# Side-chain replacements in a nanobody designed against a helix-turn-helix transcriptional regulator

The target was a helix-turn-helix transcriptional regulator, or possibly one domain of it, with the sequence: MQHRNLRAEMAREGITMVDLANFLNVRYATVNEKVNGKYRFYYDEALKIKNRFFPNQSLEYLFANDDSQSNTKESESHDYSAVR

The binder was a nanobody (VHH) with the starting sequence: QVQLQESGGGLVQAGGSLRLSCTTSGRTLAVLTMSWFRQAPGEEREFVGAINLVDDTTDYADSVKGRFTISRDNAKNTFYLQMNSLKTEDTAVYYCAAARGQDTRDTEDYDYWGQGTQVTVSS

This is the structural model for those sequences.
């Protein structure tokens, strides 16, 4: 479970996982595991990241999980992965 | 790359005031600490003060507490050192420095440095 959109936006802005670790004041391994979806970001961490580095992107976009929802095509009603 | 340029140095009498500026440019999003250091001839670089860009807290060396104030103007990408009640011991080249980490006084943790501006305090 990866945060694919967060990684894409980090690459666009040149923000590394080390930069996030420094900003959140946590160890690199912790950030790596959270960005790769092994552990969740706390809400306050996610909000700090958005407000500091990606103020024009929504939290929902940045922290969307890397699962089948990125493949949903939408025109019409359709099967969504229900649950969070 | 971050570029730093100091200005505002000069000659001033003891007891006087001077304000230094540091203009920043380049990829500054990952910079989390801005600092001033100073170096007198024959001495090592000495920490003067810093501002944490995450929470705007400031840290000062004991030798300058109460006399020096750090501030910033984000709209101008400029970082300031206001120096009041100057003493001859404050004579040095003053350097602006930037770090990608938070809250450090160690010169080795600073990734980017300006060229320095001379401050000379005469008695």

The site on the target was largely helical, taking in E13, the stretch bearing D19, N22 and F23, and the region around R52. In the binder's first complementarity-determining region (CDR1), L29 lay against target E13, A30 against target D19, and L32 against target N22 and F23, while the backbones of L29 and V31 hydrogen-bonded to target R52. V54 in CDR2 rested on target F23. From CDR3, R100 reached target D19 and N22, and Q102 reached the backbone of target N22 and F23.

No affinity experiments underlie this account, and all structures and outcomes are computed predictions. Residues are numbered sequentially along each chain, without an antibody numbering scheme. At each step, a script made a replacement in the running best, which at first was the starting design.

## Step 1: A30Q

Binder A30, which lay against target D19, was replaced with the longer, polar glutamine. Relative to the running best, predicted binding deteriorated, and the starting design was retained. The variant could not be placed reliably on the target, so its contacts offered no explanation. One possibility is that glutamine needed more room than the methyl group of alanine had occupied.

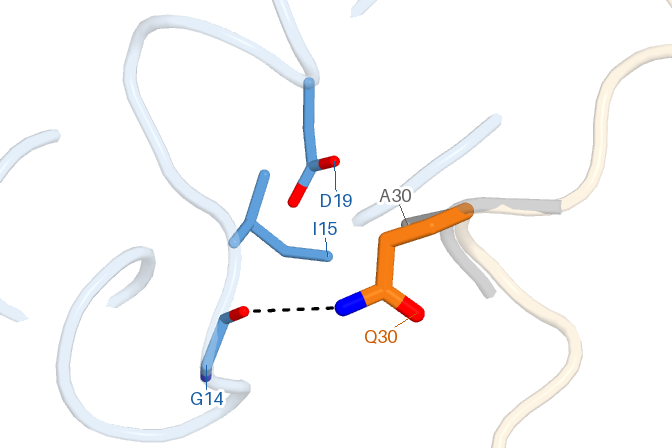
A30Q with target G14, I15 and D19, showing the old side chain in gray, the new one in orange and the target's residues in blue. Throughout, dashed lines are the polar contacts of just the one model drawn; the text counts only contacts that most of the models share.

## Step 2: A30L

The same alanine beside target D19 was next exchanged for leucine, which is larger and nonpolar. Predicted binding to the target moved sharply downward, and alanine stayed. Again no trustworthy arrangement of the complex emerged. Since a polar and a nonpolar replacement had both lost ground, bulk seemed a likelier cause than polarity.

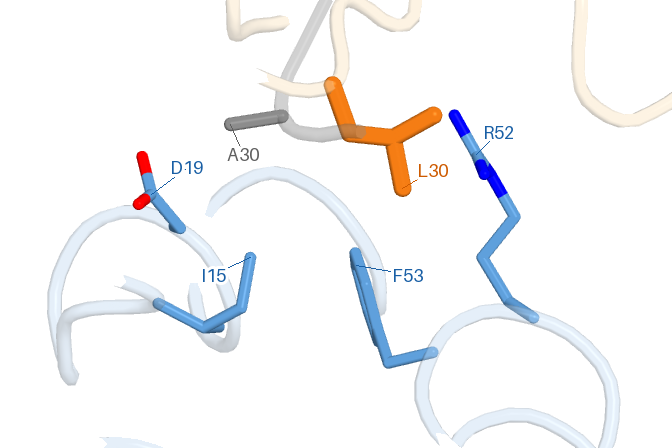
A30L laid onto the earlier design's pose, with target I15, D19, R52 and F53.

## Step 3: A30V

Valine, a compact residue that branches at its β-carbon, then took the place of binder A30 next to target D19. The computed effect was strongly unfavorable for binding, and the replacement was discarded. The position of this variant was also uncertain, but the result suggested that even modest bulk was hard to accommodate close to the backbone.

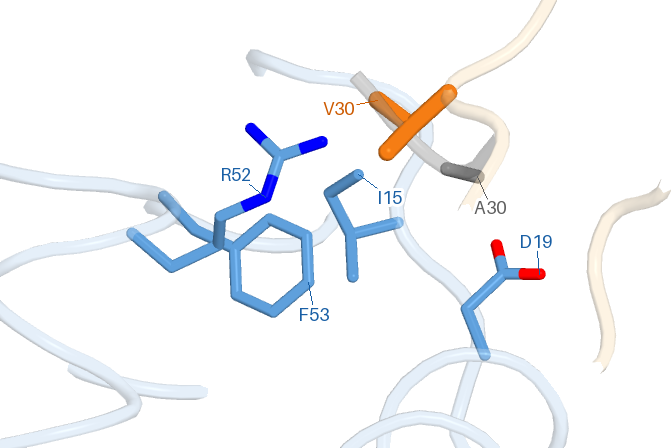
A30V superimposed on the earlier design's pose, near target I15, D19, R52 and F53.

## Step 4: L53D

Binder L53, in CDR2, had no consistent contact with the target and was replaced with aspartate. Relative to the running best, modelled binding improved, and L53D was carried forward.

The new D53 formed a salt bridge with target R52, and elsewhere binder L29 came to rest against target F53. The gain probably arose because an idle hydrophobic side chain gave way to a negative charge within reach of the arginine, although the added CDR1 contact may also have helped.

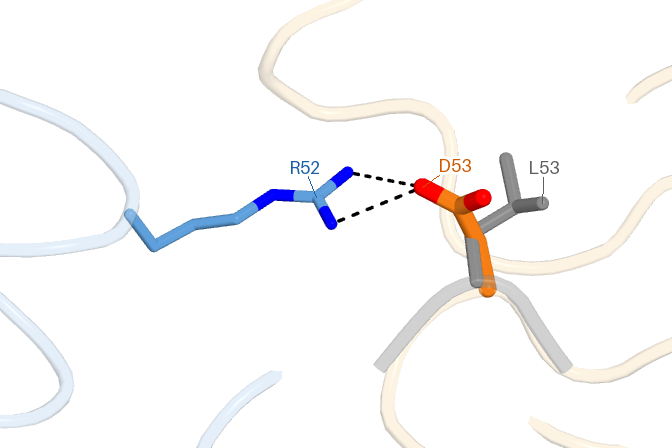
L53D in the binder, shown with target R52.

## Step 5: G101L

In CDR3, binder G101 only grazed target N22. Its replacement with leucine moved predicted binding upward, and the running best now carried both L53D and G101L.

The leucine made equally marginal contact with target N22, so the contacts did not explain the gain. Glycine allows unusual backbone freedom, and leucine may have steadied the loop between binder R100 and Q102, both of which engaged the target.

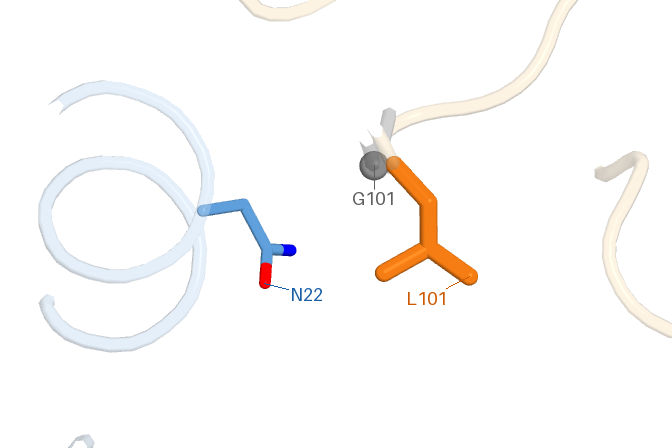
G101L in the binder, shown with target N22.

## Step 6: L29T

Binder L29, which leaned on target F53 and hydrogen-bonded through its backbone to target R52, was changed to the smaller, more polar threonine. The predicted effect was roughly neutral for binding, and the running best kept its leucine. Threonine preserved both interactions. A backbone hydrogen bond needs no particular side chain, and the contact with the aromatic ring apparently did not require leucine's full size.

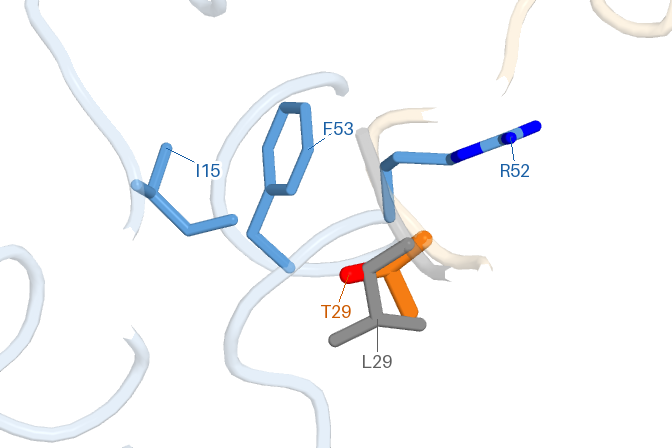
L29T among target I15, R52 and F53.

## Step 7: Q102R

Binder Q102, in CDR3, hydrogen-bonded to the backbone of target N22 and F23 and was replaced with arginine. Against the running best, predicted binding deteriorated greatly, and glutamine was retained.

Arginine kept those hydrogen bonds and also touched target N25, so the contacts alone did not account for the loss. Its greater length, or a positive charge placed near binder R100, may have carried a cost that the neutral amide avoided.

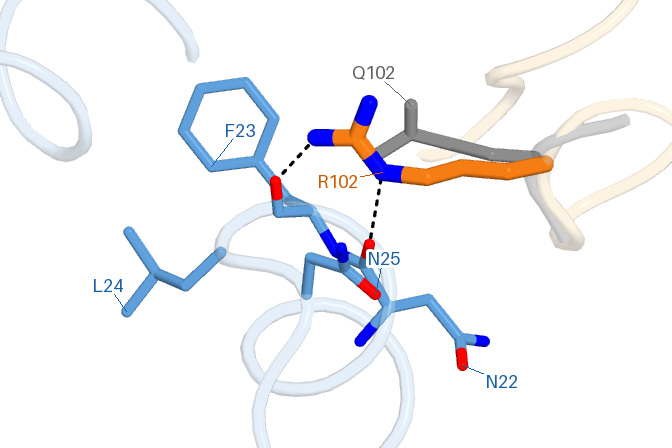
Q102R alongside target N22, F23, L24 and N25.

## Step 8: D53Q

Binder D53, the salt-bridge partner of target R52, was exchanged for uncharged glutamine. The direction of computed binding was downward, and aspartate remained. Q53 hydrogen-bonded to target R52 through its backbone, but the salt bridge was gone. Aspartate had now outperformed both a nonpolar and a neutral polar residue, which pointed to charge as the useful property here.

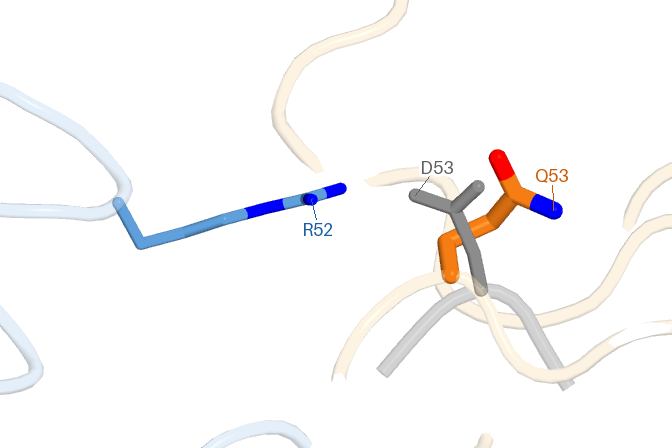
D53Q in the binder, shown with target R52.

## Step 9: V31D

Aspartate was introduced in CDR1 in place of V31, whose backbone hydrogen-bonded to target R52. The modelled effect was highly unfavorable for binding, and valine was kept.

The variant had no dependable placement, so any explanation is tentative. A carboxylate here may have been repelled by target D19, or shielded from water without finding a charged partner. Proximity to an arginine does not by itself make a position suitable for an acid.

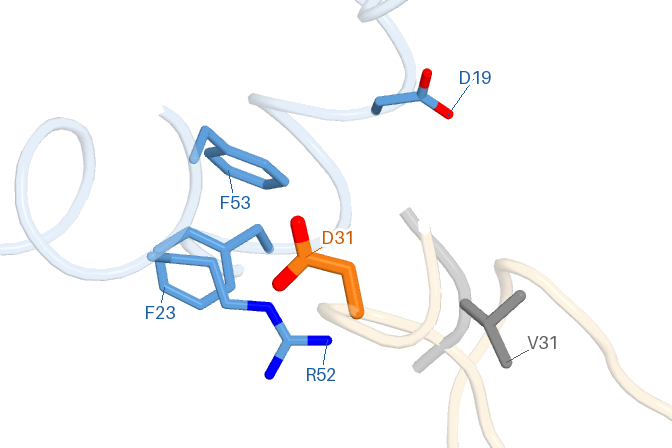
V31D laid onto the earlier design's pose, with target D19, F23, R52 and F53.

## Step 10: A30M

Binder A30, still against target D19, was replaced with the long, unbranched methionine. Relative to the running best, expected binding deteriorated, and the replacement was dropped.

Methionine maintained the contact with target D19 but gained no other. Like glutamine, it cost less than leucine or valine had. This pattern would fit a confined space from which flexible side chains can partly bend away, whereas those branching nearer the backbone cannot.

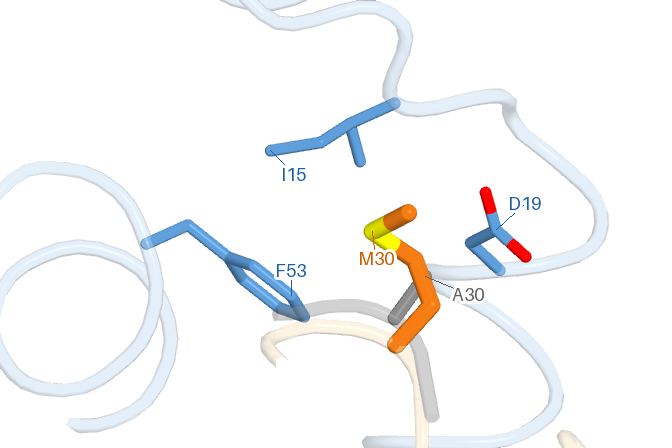
A30M with target I15, D19 and F53.

## Step 11: R100T

In CDR3, binder R100 formed a salt bridge with target D19 and a hydrogen bond from its backbone to target N22. Replacing it with threonine sent predicted binding steeply downward, and arginine stayed. The resulting complex was too uncertain for contacts to be assigned. A short, neutral side chain cannot form a salt bridge, however, which made the loss of that pairing the likely cause.

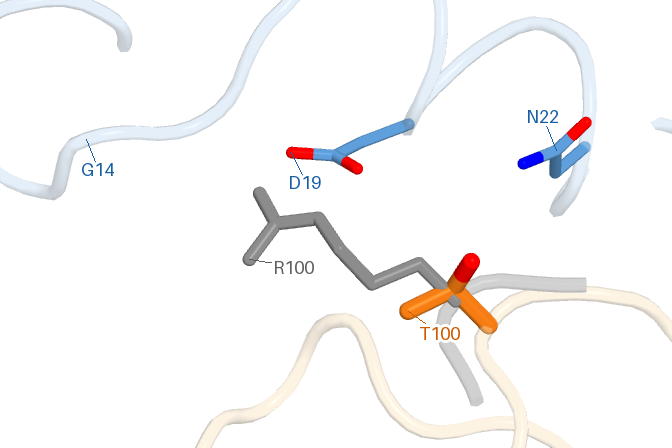
R100T with target G14, D19 and N22.

## Step 12: V54Y

Binder V54, which rested on target F23 from CDR2, was changed to the much larger tyrosine. The effect was predicted to be strongly unfavorable for binding, and the running best was unchanged. Tyrosine touched both F23 and R52 of the target. Its ring may have crowded the interface beside the arginine, so that wider contact came with a poorer fit.

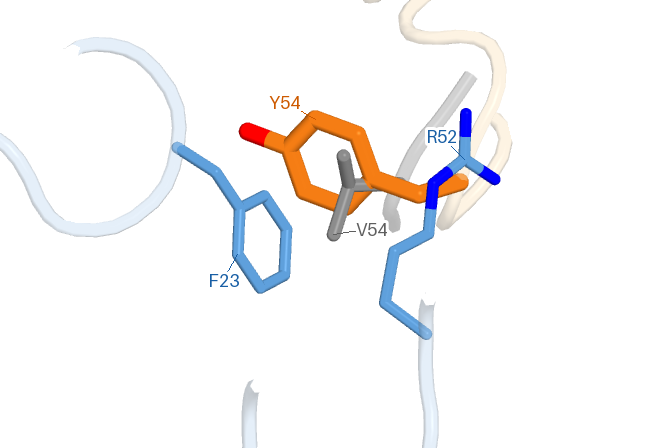
V54Y with target F23 and R52, the old binder laid onto the new pose.

## Step 13: V54A

The same valine on target F23 was then shortened to alanine. Compared with the running best, computed binding deteriorated severely, and valine was again retained. Alanine only brushed target F23 and R52, probably leaving the hydrophobic contact underfilled. Together with the tyrosine result, this suggested a position that was sensitive to size in both directions.

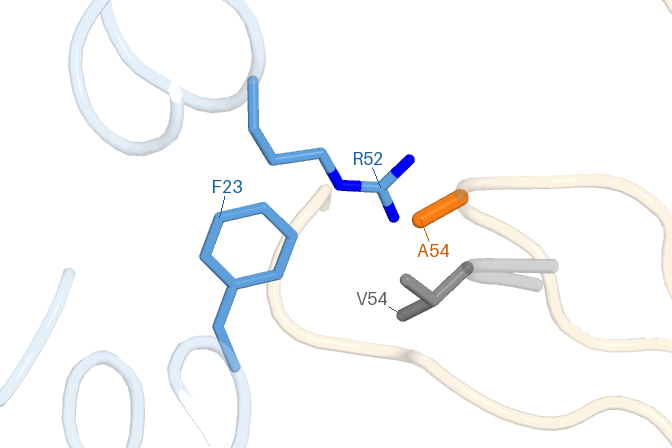
V54A with target F23 and R52.

## Step 14: L29K

Lysine replaced binder L29, which lay against target F53 and held target R52 by a backbone hydrogen bond. Predicted binding to the target moved upward, and L29K joined L53D and G101L in the running best.

K29 kept both interactions and added a hydrogen bond to the backbone of target F53. Lysine probably suited the position because its hydrocarbon stem could lie along the ring while its terminal amine reached a backbone carbonyl. Leucine has no such donor, and threonine was presumably too short.

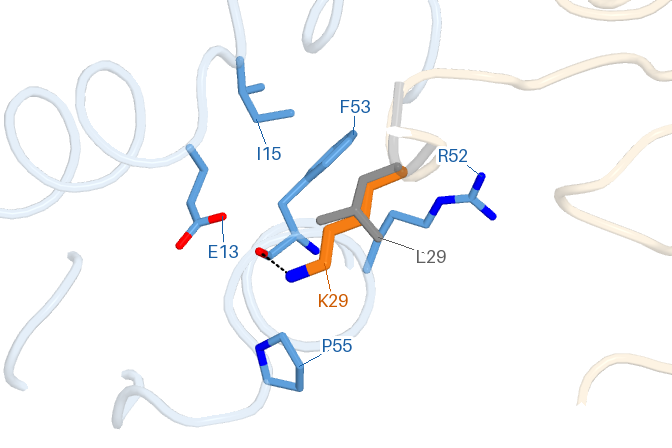
L29K among target E13, I15, R52, F53 and P55.

## Step 15: K29R

Binder K29, with its hydrogen bonds to target R52 and F53 and its packing against the latter, was exchanged for arginine. The computed effect was approximately neutral for binding, and lysine was kept. Arginine reproduced these interactions and also reached target P55, to no evident benefit. The feature that mattered seemed to be the shared one, a long side chain ending in a positively charged hydrogen-bond donor.

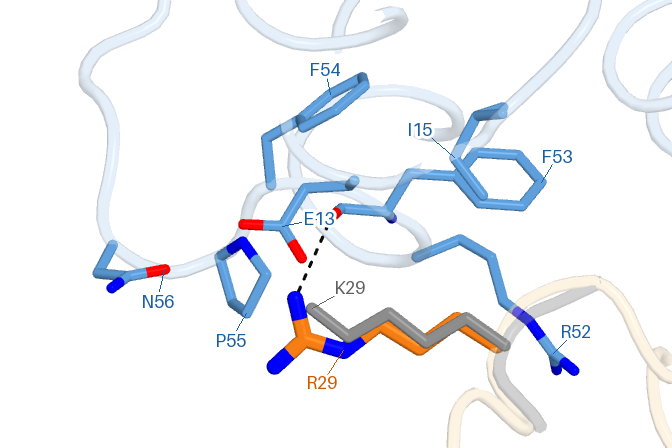
K29R with surrounding target residues, including R52, F53 and P55.

## Step 16: L32N

Binder L32, in CDR1, sat against target N22 and F23 and was replaced with asparagine, which is similar in shape but polar. Relative to the running best, predicted binding deteriorated, and leucine remained.

N32 hydrogen-bonded to target R52 in place of the former packing. Binder R100 also lost its salt bridge with target D19 and its backbone hydrogen bond to target N22. The leucine may therefore have helped to seat the binder so that CDR3 could reach its partners.

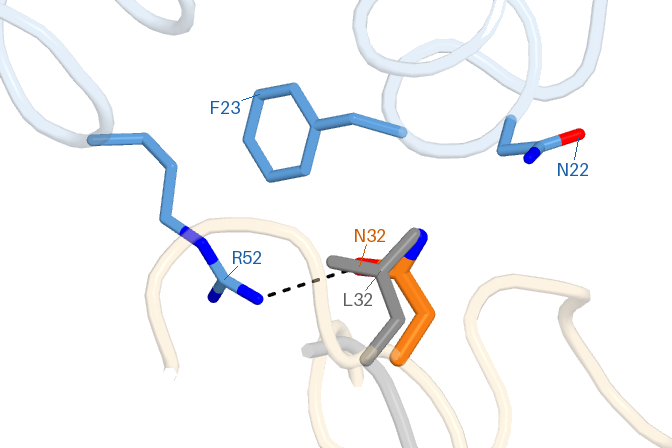
L32N with target N22, F23 and R52.

## The design carrying L29K, L53D and G101L

The best design overall had the sequence: QVQLQESGGGLVQAGGSLRLSCTTSGRTKAVLTMSWFRQAPGEEREFVGAINDVDDTTDYADSVKGRFTISRDNAKNTFYLQMNSLKTEDTAVYYCAAARLQDTRDTEDYDYWGQGTQVTVSS

It was predicted to bind far better than the starting design, although its modelled interface carried only moderate confidence. In that model, binder D53 engaged target R52 through a backbone hydrogen bond as well as the salt bridge.

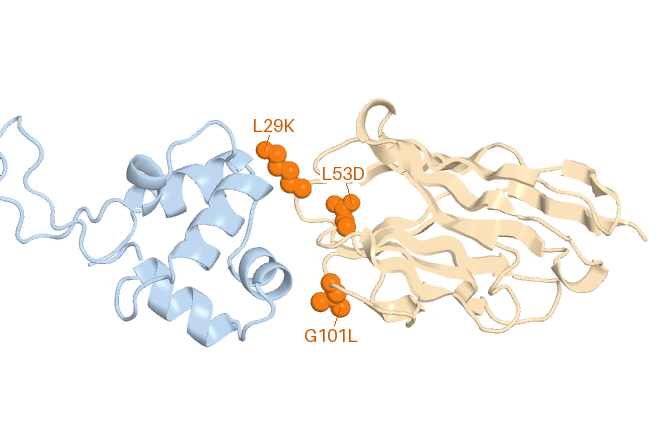
The whole final complex, with the target in pale blue, the binder in pale orange and the side chains that differ from the start as orange spheres.

## What the predictions favored against this target

The predictions favored a binder that paired opposite charges with target D19 and R52 and fitted closely around target F23. Arginine at binder position 100 and aspartate at 53 supplied the charges, while leucine at 32 and valine at 54 supplied nonpolar side chains of suitable size. The target's backbone was best engaged by glutamine at binder position 102 and by lysine or arginine at 29. Alanine was preferred at binder position 30, valine was retained at 31, where the backbone met target R52, and leucine outperformed glycine at 101 for reasons the contacts left open.

The predictions argued against enlarging binder position 30, especially with leucine or valine, and against an acid at 31, a polar amide at 32 or arginine at 102. They also disfavored removing the charge at 53 or 100 and making 54 much larger or smaller. Touching more of the target was not in itself a route to better predicted binding, which appeared to depend on matching the size and charge of each side chain to its surroundings.